Scientist: The target is a rhodanese domain-containing protein from the Parcubacteria group.

Target sequence: MQVKQLKAEVGSGKDIMIVDVREHDEYEKGEKMDEATNIPMGQMFIEASQGRLPKDKKIITVCKSGTRCQIVAKELKEKGYDIEFLEGGMDAWKGE

Starting antibody Fv: VH: EVQLQQFGAELVKPGASVKISCKASGYTNYYSFDDWVKQSHGKSLEWIGDIAPIWRQPVYNQKFKGKATLTVDKSSSTAYMELRSLTSEDTAIYYCARNDFGYESHWGQGTSVTVSS VL: DIVMTQSPSSLSVSAGEKVTMSCKSSQSLKFYLLDRIFVAWYQQKPGQPPKLLISGASTRESGVPDRFTGSGSGTDFTLTISSVQAEDLAVYYCQNTLHESATFGAGTKLELK

In silico complex, binder last:
Amino acid sequence: MQVKQLKAEVGSGKDIMIVDVREHDEYEKGEKMDEATNIPMGQMFIEASQGRLPKDKKIITVCKSGTRCQIVAKELKEKGYDIEFLEGGMDAWKGE
Amino acid sequence: EVQLQQFGAELVKPGASVKISCKASGYTNYYSFDDWVKQSHGKSLEWIGDIAPIWRQPVYNQKFKGKATLTVDKSSSTAYMELRSLTSEDTAIYYCARNDFGYESHWGQGTSVTVSS
Amino acid sequence: DIVMTQSPSSLSVSAGEKVTMSCKSSQSLKFYLLDRIFVAWYQQKPGQPPKLLISGASTRESGVPDRFTGSGSGTDFTLTISSVQAEDLAVYYCQNTLHESATFGAGTKLELK
Repeated sequence: MQVKQLKAEVGSGKDIMIVDVREHDEYEKGEKMDEATNIPMGQMFIEASQGRLPKDKKIITVCKSGTRCQIVAKELKEKGYDIEFLEGGMDAWKGE
Repeated sequence: EVQLQQFGAELVKPGASVKISCKASGYTNYYSFDDWVKQSHGKSLEWIGDIAPIWRQPVYNQKFKGKATLTVDKSSSTAYMELRSLTSEDTAIYYCARNDFGYESHWGQGTSVTVSS
Repeated sequence: DIVMTQSPSSLSVSAGEKVTMSCKSSQSLKFYLLDRIFVAWYQQKPGQPPKLLISGASTRESGVPDRFTGSGSGTDFTLTISSVQAEDLAVYYCQNTLHESATFGAGTKLELK
């Protein structure tokens, strides 16, 4: 998902879940989205395996550059989750 | 710091339902989830299930499916557990516990539920 | 479901003695994607809620005295108290924290002579 699309979806009031998959210390030191919850990449896989992660809600993963969040989104999408990543991550988000 | 508030006692009749609450001082942008645990007098701890405020999808111990319903009200920072079709086997102390991203576990003081005819 | 088997059911020791208690799981509690073991140890004193002592099989929680040590891997885990104090009188529970049924062991009751 590109930055323009995510801004439009947030602005529309859609029921989406934004997850920042950066490690806690990196998340604290970096620019972050107020709409996001910080859940590190490894913890996202635990959430899925323990059944807490919903399949009926849209999830958008965010990280710094788009690489880690793409890994999470790709792996969980193959398991049936409605999940996408923010292309270019926070680097692209703050550039707009 | 996070503190969990539970009310101390509920006396209920067989066949009724009870809804008990667990209020935290607040939720943050960091991940957390709430556990619910049963302890009958003089017995071990039994995990009932958990729910995270962000996901709102409860996970249940198979033993408690159909007995317990877990919900969260994010605006009031309150987790709820409803127990239905109460019997004497449901008489116990029920704890809530919050598991924070930093692996700390904060426990409420427990709610004593007594099912008596 | 994973069964957590604790032994012994009770221990009676003098203050200053070393104690070791066992917890065995019916399956491995290691998550395949992480180098992390999903075992917790709790202390419950009379009339109190449980208190987390050890997470990840061996990580001591903040404020827990150094005399408490968690160890083990695979299916076999131990909690050791190197020099028992009077305030350590409690029931100790292990817990599987990985699977949906997040099961507790039956507990080990520590008593002082």

All structures and outcomes here are computed predictions, not assay measurements.

Scientist: Numbering each chain sequentially, I use H: and L: for the antibody's heavy and light chains, and no prefix for the target. H:Ile54 rests against Thr37, and L:Phe31 against Phe45, Ile46 and Ser49. Is H:Ile54Tyr with L:Phe31Ile predicted to improve or spoil binding?

Colleague: It is predicted to spoil it badly. The mutant has no reliable placement on the target, so I cannot describe new contacts or say which mutation is responsible.

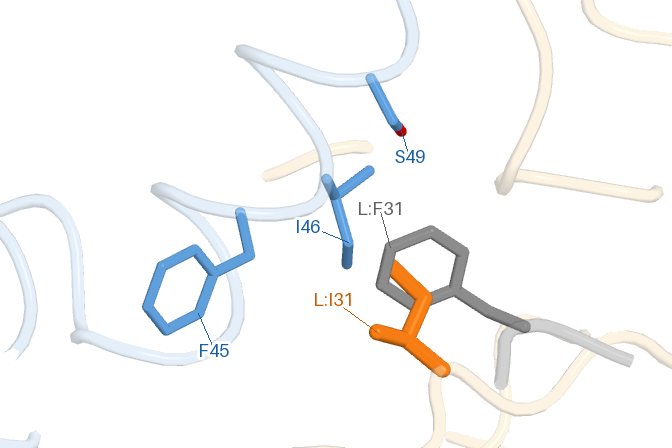
L:Phe31Ile beside Phe45, Ile46 and Ser49, with the old side chain gray, the new one orange and the target's residues blue. Here and below, any dashes link polar atoms that lie close in one sampled model; a bond that most other predictions lack is treated as absent in the text.

Scientist: H:Phe101, in CDR-H3, lies against Pro40. Is H:Phe101Asn expected to make the binder stickier?

Colleague: No, the prediction hardly changes. The asparagine only grazes His24, Asn38, Pro40 and Gln43, which suggests the aromatic ring is dispensable.

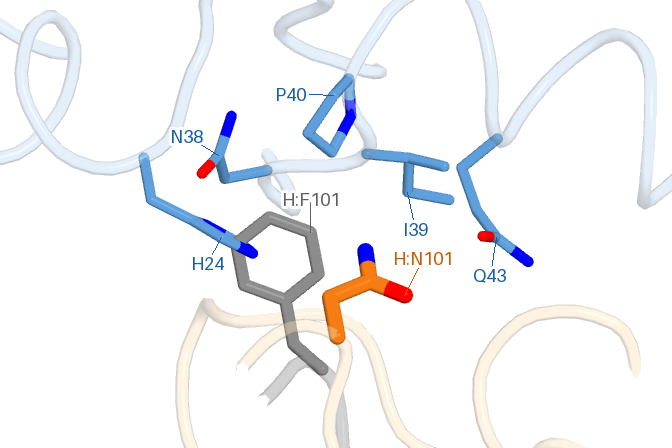
H:Phe101Asn with His24, Asn38, Ile39, Pro40 and Gln43.

Scientist: L:Leu34, in CDR-L1, touches Gly42 and Ile46. Does L:Leu34Met gain or lose predicted affinity?

Colleague: Neither; predicted affinity holds. Methionine meets the same residues, so either greasy side chain seems to suit this helical surface.

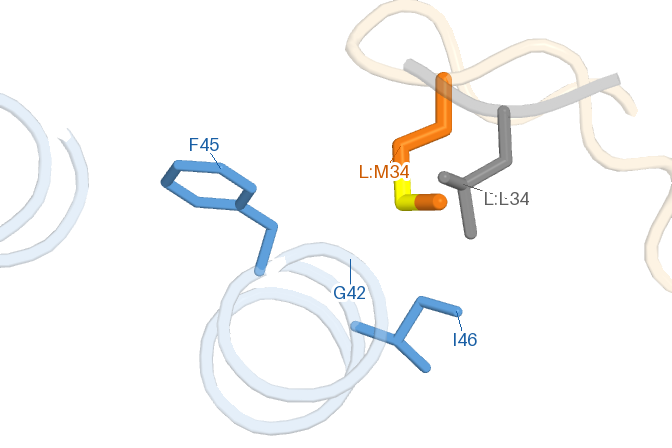
L:Leu34Met with Gly42, Phe45 and Ile46.

Scientist: In CDR-H2, H:Ile54 touches Thr37, while H:Trp55 nestles among Met17, Val19, Ile39, Met44, Arg52, Leu53 and Pro54 and hydrogen-bonds to Glu47. Does H:Ile54Leu with H:Trp55Gln tend to improve or spoil modelled binding?

Colleague: It spoils modelled binding severely, leaving no dependable pose. Glutamine probably cannot fill that largely hydrophobic pocket as an indole ring does, though the leucine may share the blame.

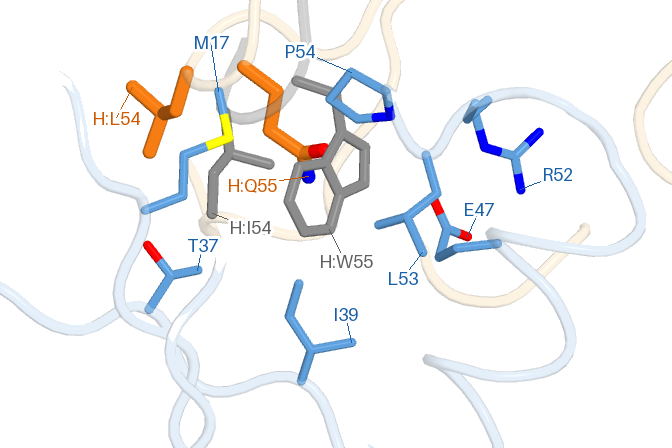
H:Trp55Gln and H:Ile54Leu laid onto the earlier design's pose, with Met17, Thr37, Ile39, Glu47, Arg52, Leu53 and Pro54.

Scientist: H:Gly102, in CDR-H3, has no lasting contact with the target. Is H:Gly102Arg expected to make the binder stickier?

Colleague: Yes, it is predicted to be stickier, and this mutant becomes the best design so far. The arginine only brushes His24, which does not explain the gain. Perhaps replacing the flexible glycine steadies the loop.

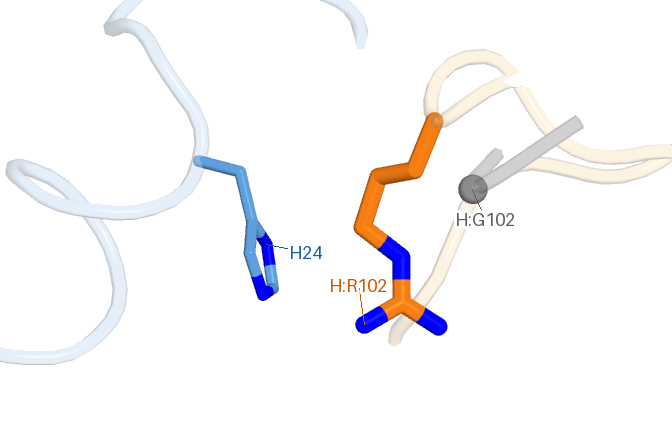
H:Gly102Arg with His24.

Scientist: With H:Arg102 in place, H:Phe101 touches His24, Pro40 and Gln43. In CDR-L3, the backbone of L:Leu98 hydrogen-bonds to Gln50. Assess the predicted affinity of H:Phe101Thr with L:Leu98Val.

Colleague: The pair is expected to lose affinity. The threonine hydrogen-bonds to His24 and touches Gln43, but the valine scarcely reaches Gln50. Hydrogen bonds from H:Tyr31 to Arg52 and H:Trp55 to Glu47 disappear, as does L:Phe31's contact with Phe45. These scattered losses may add up, but neither mutation can be singled out.

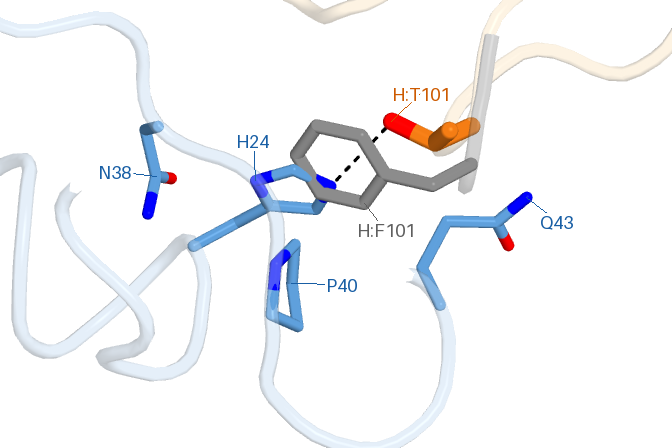
H:Phe101Thr with His24, Asn38, Pro40 and Gln43.

Scientist: H:Ile54 leans on Thr37, and L:Ala102 has no regular target contact. Would H:Ile54Asn with L:Ala102Leu improve or spoil predicted binding?

Colleague: Predicted binding suffers greatly. The asparagine hardly meets Thr37, the leucine finds no steady partner, and the pose shifts. H:Arg102 gains a salt bridge to Glu47 but approaches the like-charged Arg52, which loses its packing against H:Phe33 and H:Asp50 and its hydrogen bond with H:Tyr31. I suspect H:Asn54, since it is at the interface, but this pair cannot establish that.

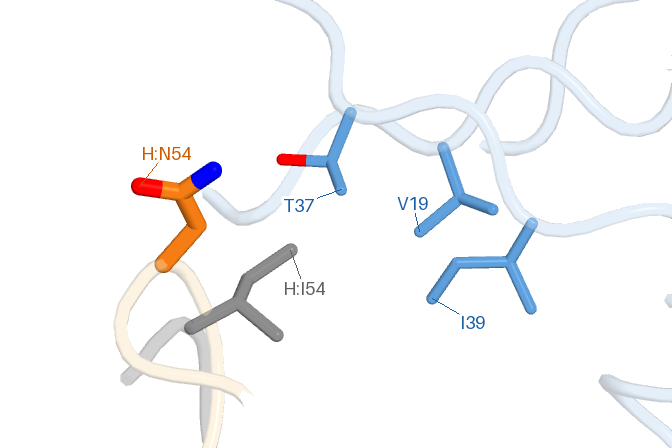
H:Ile54Asn with Val19, Thr37 and Ile39.

Scientist: H:Asn29, in CDR-H1, just skims Thr37 and Asn38. Is H:Asn29Pro expected to be stickier?

Colleague: No, it is predicted to bind about as well. Proline makes no sustained contact, and H:Tyr31's hydrogen bond to Arg52 goes. Apparently neither that bond nor the asparagine's light touch matters much.

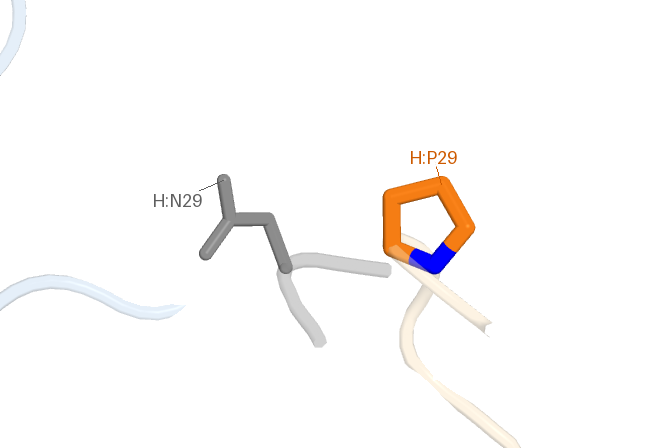
H:Asn29Pro, with no target residue close enough to be drawn.

Scientist: H:Arg102 only brushes His24. Does H:Arg102Asn gain or lose computed affinity?

Colleague: Computed affinity stays about level, although asparagine has no steady target contact. The earlier gain therefore seems not to need a positive charge, which fits a benefit from simply replacing glycine. The best design so far keeps arginine.

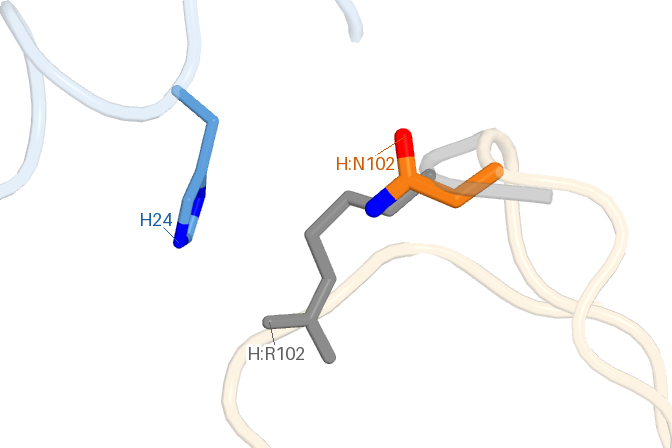
H:Arg102Asn with His24.

Scientist: H:Val59, in CDR-H2, sits against Gly51 and Arg52. Could you tell me whether H:Val59Asn improves or spoils binding in the predictions?

Colleague: It is predicted to spoil it. Asparagine still touches Gly51 and hydrogen-bonds to the Gln50 backbone, while H:Arg102 gains a hydrogen bond to His24. However, the asparagine does not press against Arg52, and H:Trp55 loses Met44. The new bonds probably fail to repay the lost packing.

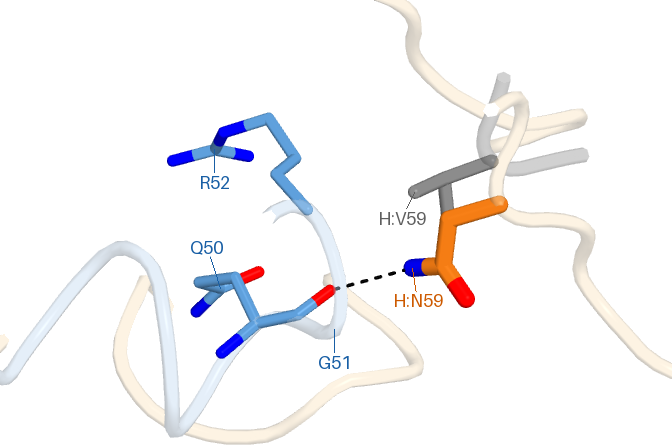
H:Val59Asn with Gln50, Gly51 and Arg52.

Scientist: Is H:Ile54Gln, replacing the isoleucine that rests on Thr37, expected to make the binder stickier?

Colleague: No, it is predicted to be far less sticky. Glutamine only grazes Thr37. Next door, H:Trp55 gains a hydrogen bond to the Arg52 backbone but loses Met44 and its bond to Glu47, and H:Tyr31 releases Arg52. Despite its modest contact, the branched, nonpolar isoleucine may help seat the tryptophan.

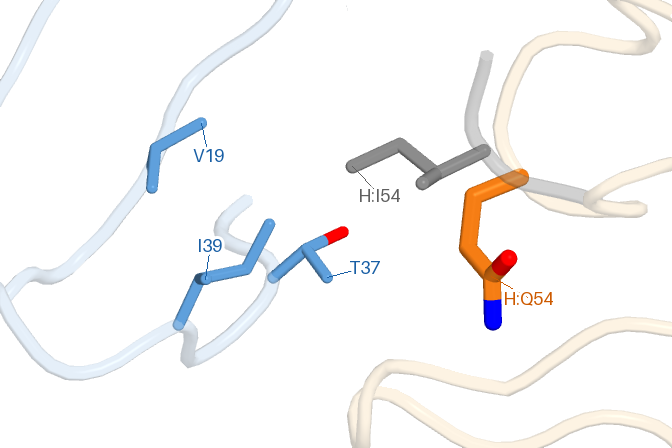
H:Ile54Gln with Val19, Thr37 and Ile39.

Scientist: H:Tyr30 lies against His24 and hydrogen-bonds to it, while L:Leu33 touches Phe45. Assess the predicted affinity of H:Tyr30Arg with L:Leu33Phe.

Colleague: It is expected neither to rise nor to fall. Arginine keeps a hydrogen bond to His24, phenylalanine still meets Phe45, and the L:His99 backbone gains a bond to Gln50. Each replacement seems to preserve its position's main job.

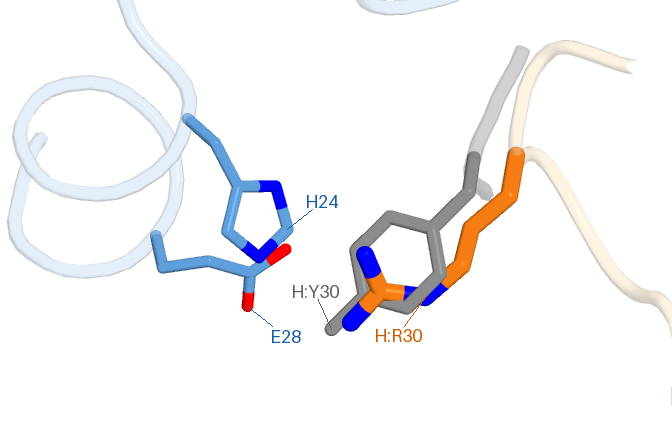
H:Tyr30Arg with His24 and Glu28.

Scientist: H:Asp50, in CDR-H2, presses against Arg52 and forms a salt bridge with it. Does H:Asp50Glu tend to improve or spoil modelled binding?

Colleague: It tends to spoil modelled binding. Glutamate keeps both interactions, and L:His99 even adds packing and a backbone hydrogen bond with Gln50, so the contacts do not explain the drop. The longer side chain may fit less comfortably.

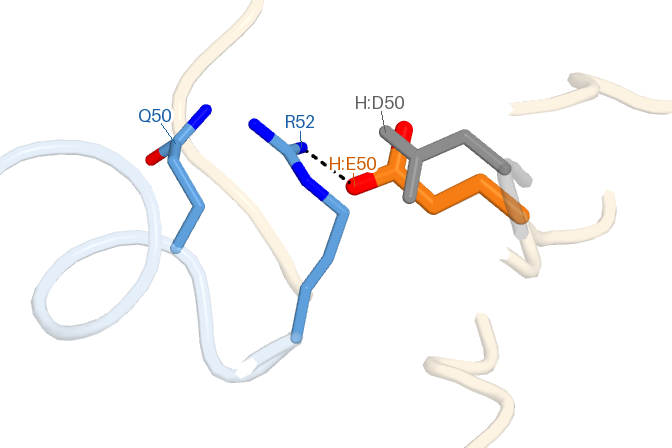
H:Asp50Glu with Gln50 and Arg52.

Scientist: H:Phe33, in CDR-H1, lies against Arg52, and the L:Leu98 backbone bonds to Gln50. Is H:Phe33Thr with L:Leu98Val expected to be stickier?

Colleague: No, predicted binding is much the same. Both new residues make only faint contact with those partners. Arg52 also loses its hydrogen bond with H:Tyr31 and its packing against H:Asp50, and H:Trp55 loses its bond to Glu47. Gains elsewhere may compensate: H:Trp55 reaches Ile59, H:Arg56 forms a salt bridge with Asp15, and H:Arg102 hydrogen-bonds to His24.

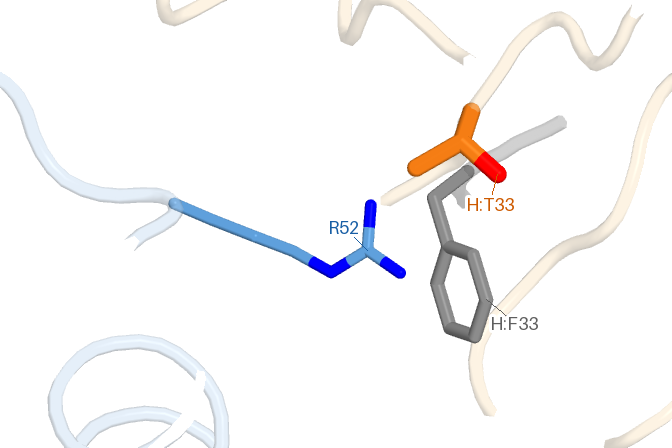
H:Phe33Thr with Arg52.

Scientist: H:Phe101 touches His24, Pro40 and Gln43, while L:Phe31 covers Phe45, Ile46 and Ser49. Does H:Phe101Thr with L:Phe31Tyr gain or lose predicted affinity?

Colleague: It is predicted to gain affinity, and both mutations join H:Arg102 in the best design so far. The threonine hydrogen-bonds to His24 and lies against it and Gln43. The tyrosine keeps only Phe45, but its neighbours find new partners: L:Tyr32 hydrogen-bonds to Glu75, L:Leu33 touches Glu75, and L:Leu34 trades Ile46 for Phe45. This broader reach of CDR-L1 may help. The same threonine fared worse alongside L:Leu98Val, however, and neither mutation appears alone, so the credit belongs to the pair.

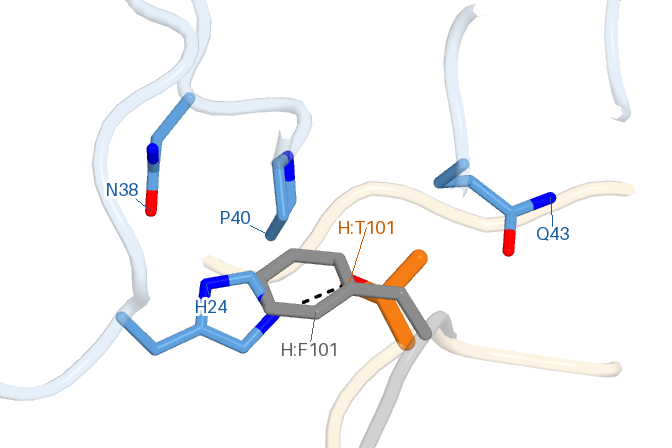
H:Phe101Thr with His24, Asn38, Pro40 and Gln43.

Scientist: In that design, H:Asp50 still lies against Arg52 and makes its salt bridge. Would H:Asp50Phe improve or spoil predicted binding?

Colleague: It is predicted to spoil it badly. The ring touches Arg52 but cannot form a salt bridge. H:Trp55 loses its Arg52 contact and Glu47 hydrogen bond, and H:Gln57 loses its bond to the Gly51 backbone. New backbone bonds from H:Asn29 and H:Tyr31 to Asn38, and L:Leu34's return to Ile46, evidently fall short. Given the glutamate result, both negative charge and small size seem to matter here.

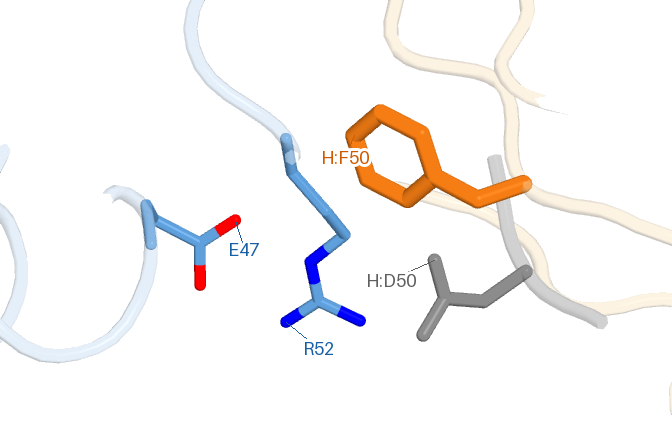
H:Asp50Phe with Glu47 and Arg52.

Scientist: H:Ile54 still rests on Thr37. Is H:Ile54Asn on its own expected to make the binder stickier?

Colleague: No, predicted binding is far weaker. Asparagine scarcely touches Thr37, H:Trp55 loses its Glu47 bond and Arg52 contact, and H:Thr101 no longer nestles against His24. L:Leu34 regains Ile46 and the L:His99 backbone bonds to Gln50, without rescuing the mutant. As with glutamine, a polar side chain here appears to unsettle the neighbouring tryptophan.

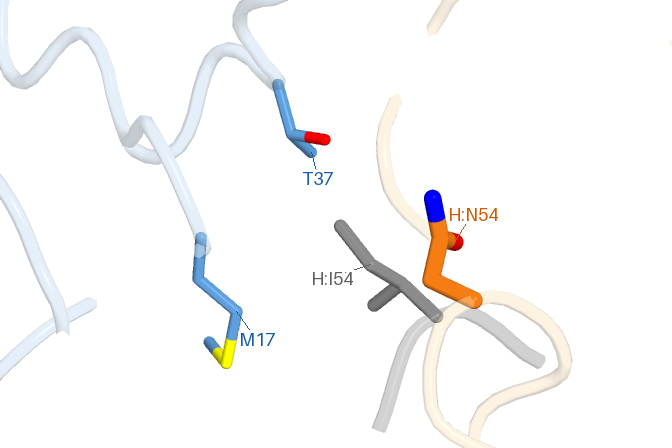
H:Ile54Asn with Met17 and Thr37.

Scientist: Which design is best overall?

Colleague: The one carrying H:Gly102Arg, H:Phe101Thr and L:Phe31Tyr. It is predicted to bind better than the starting antibody, and its interface is modelled with confidence.

Final sequence: VH: EVQLQQFGAELVKPGASVKISCKASGYTNYYSFDDWVKQSHGKSLEWIGDIAPIWRQPVYNQKFKGKATLTVDKSSSTAYMELRSLTSEDTAIYYCARNDTRYESHWGQGTSVTVSS VL: DIVMTQSPSSLSVSAGEKVTMSCKSSQSLKYYLLDRIFVAWYQQKPGQPPKLLISGASTRESGVPDRFTGSGSGTDFTLTISSVQAEDLAVYYCQNTLHESATFGAGTKLELK

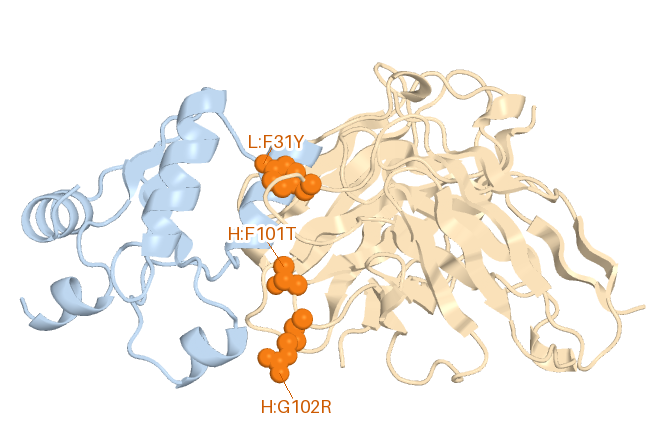
The whole final complex, with the target pale blue, the binder pale orange and the side chains that differ from the start as orange spheres.

Scientist: What does this target want from a binder?

Colleague: The predictions favor a core built around CDR-H2. H:Trp55 supplies a large aromatic ring against Met17, Ile39, Arg52, Leu53 and Pro54, with a hydrogen bond to Glu47, although its only replacement comes paired with another mutation. Beside it, H:Ile54 provides a branched, nonpolar side chain against Thr37. Arg52 is best met by the short acid H:Asp50 and the small, greasy H:Val59. Nearby, H:Tyr31 hydrogen-bonds to Glu47, and H:Gln57 and CDR-L3 bond to the target's backbone between Ser49 and Leu53.

Around that core, the predictions favor aromatic and hydrophobic CDR-L1 residues over Phe45 and Ile46, L:Tyr31 combined with H:Thr101, and arginine or asparagine over glycine at H:102. Positions H:29, H:30, L:33 and L:34 appear to tolerate the replacements tried.

The predictions argue against polar amides at H:54 and H:59, a longer acid or an aromatic ring at H:50, and trading away the core's packing for extra hydrogen bonds.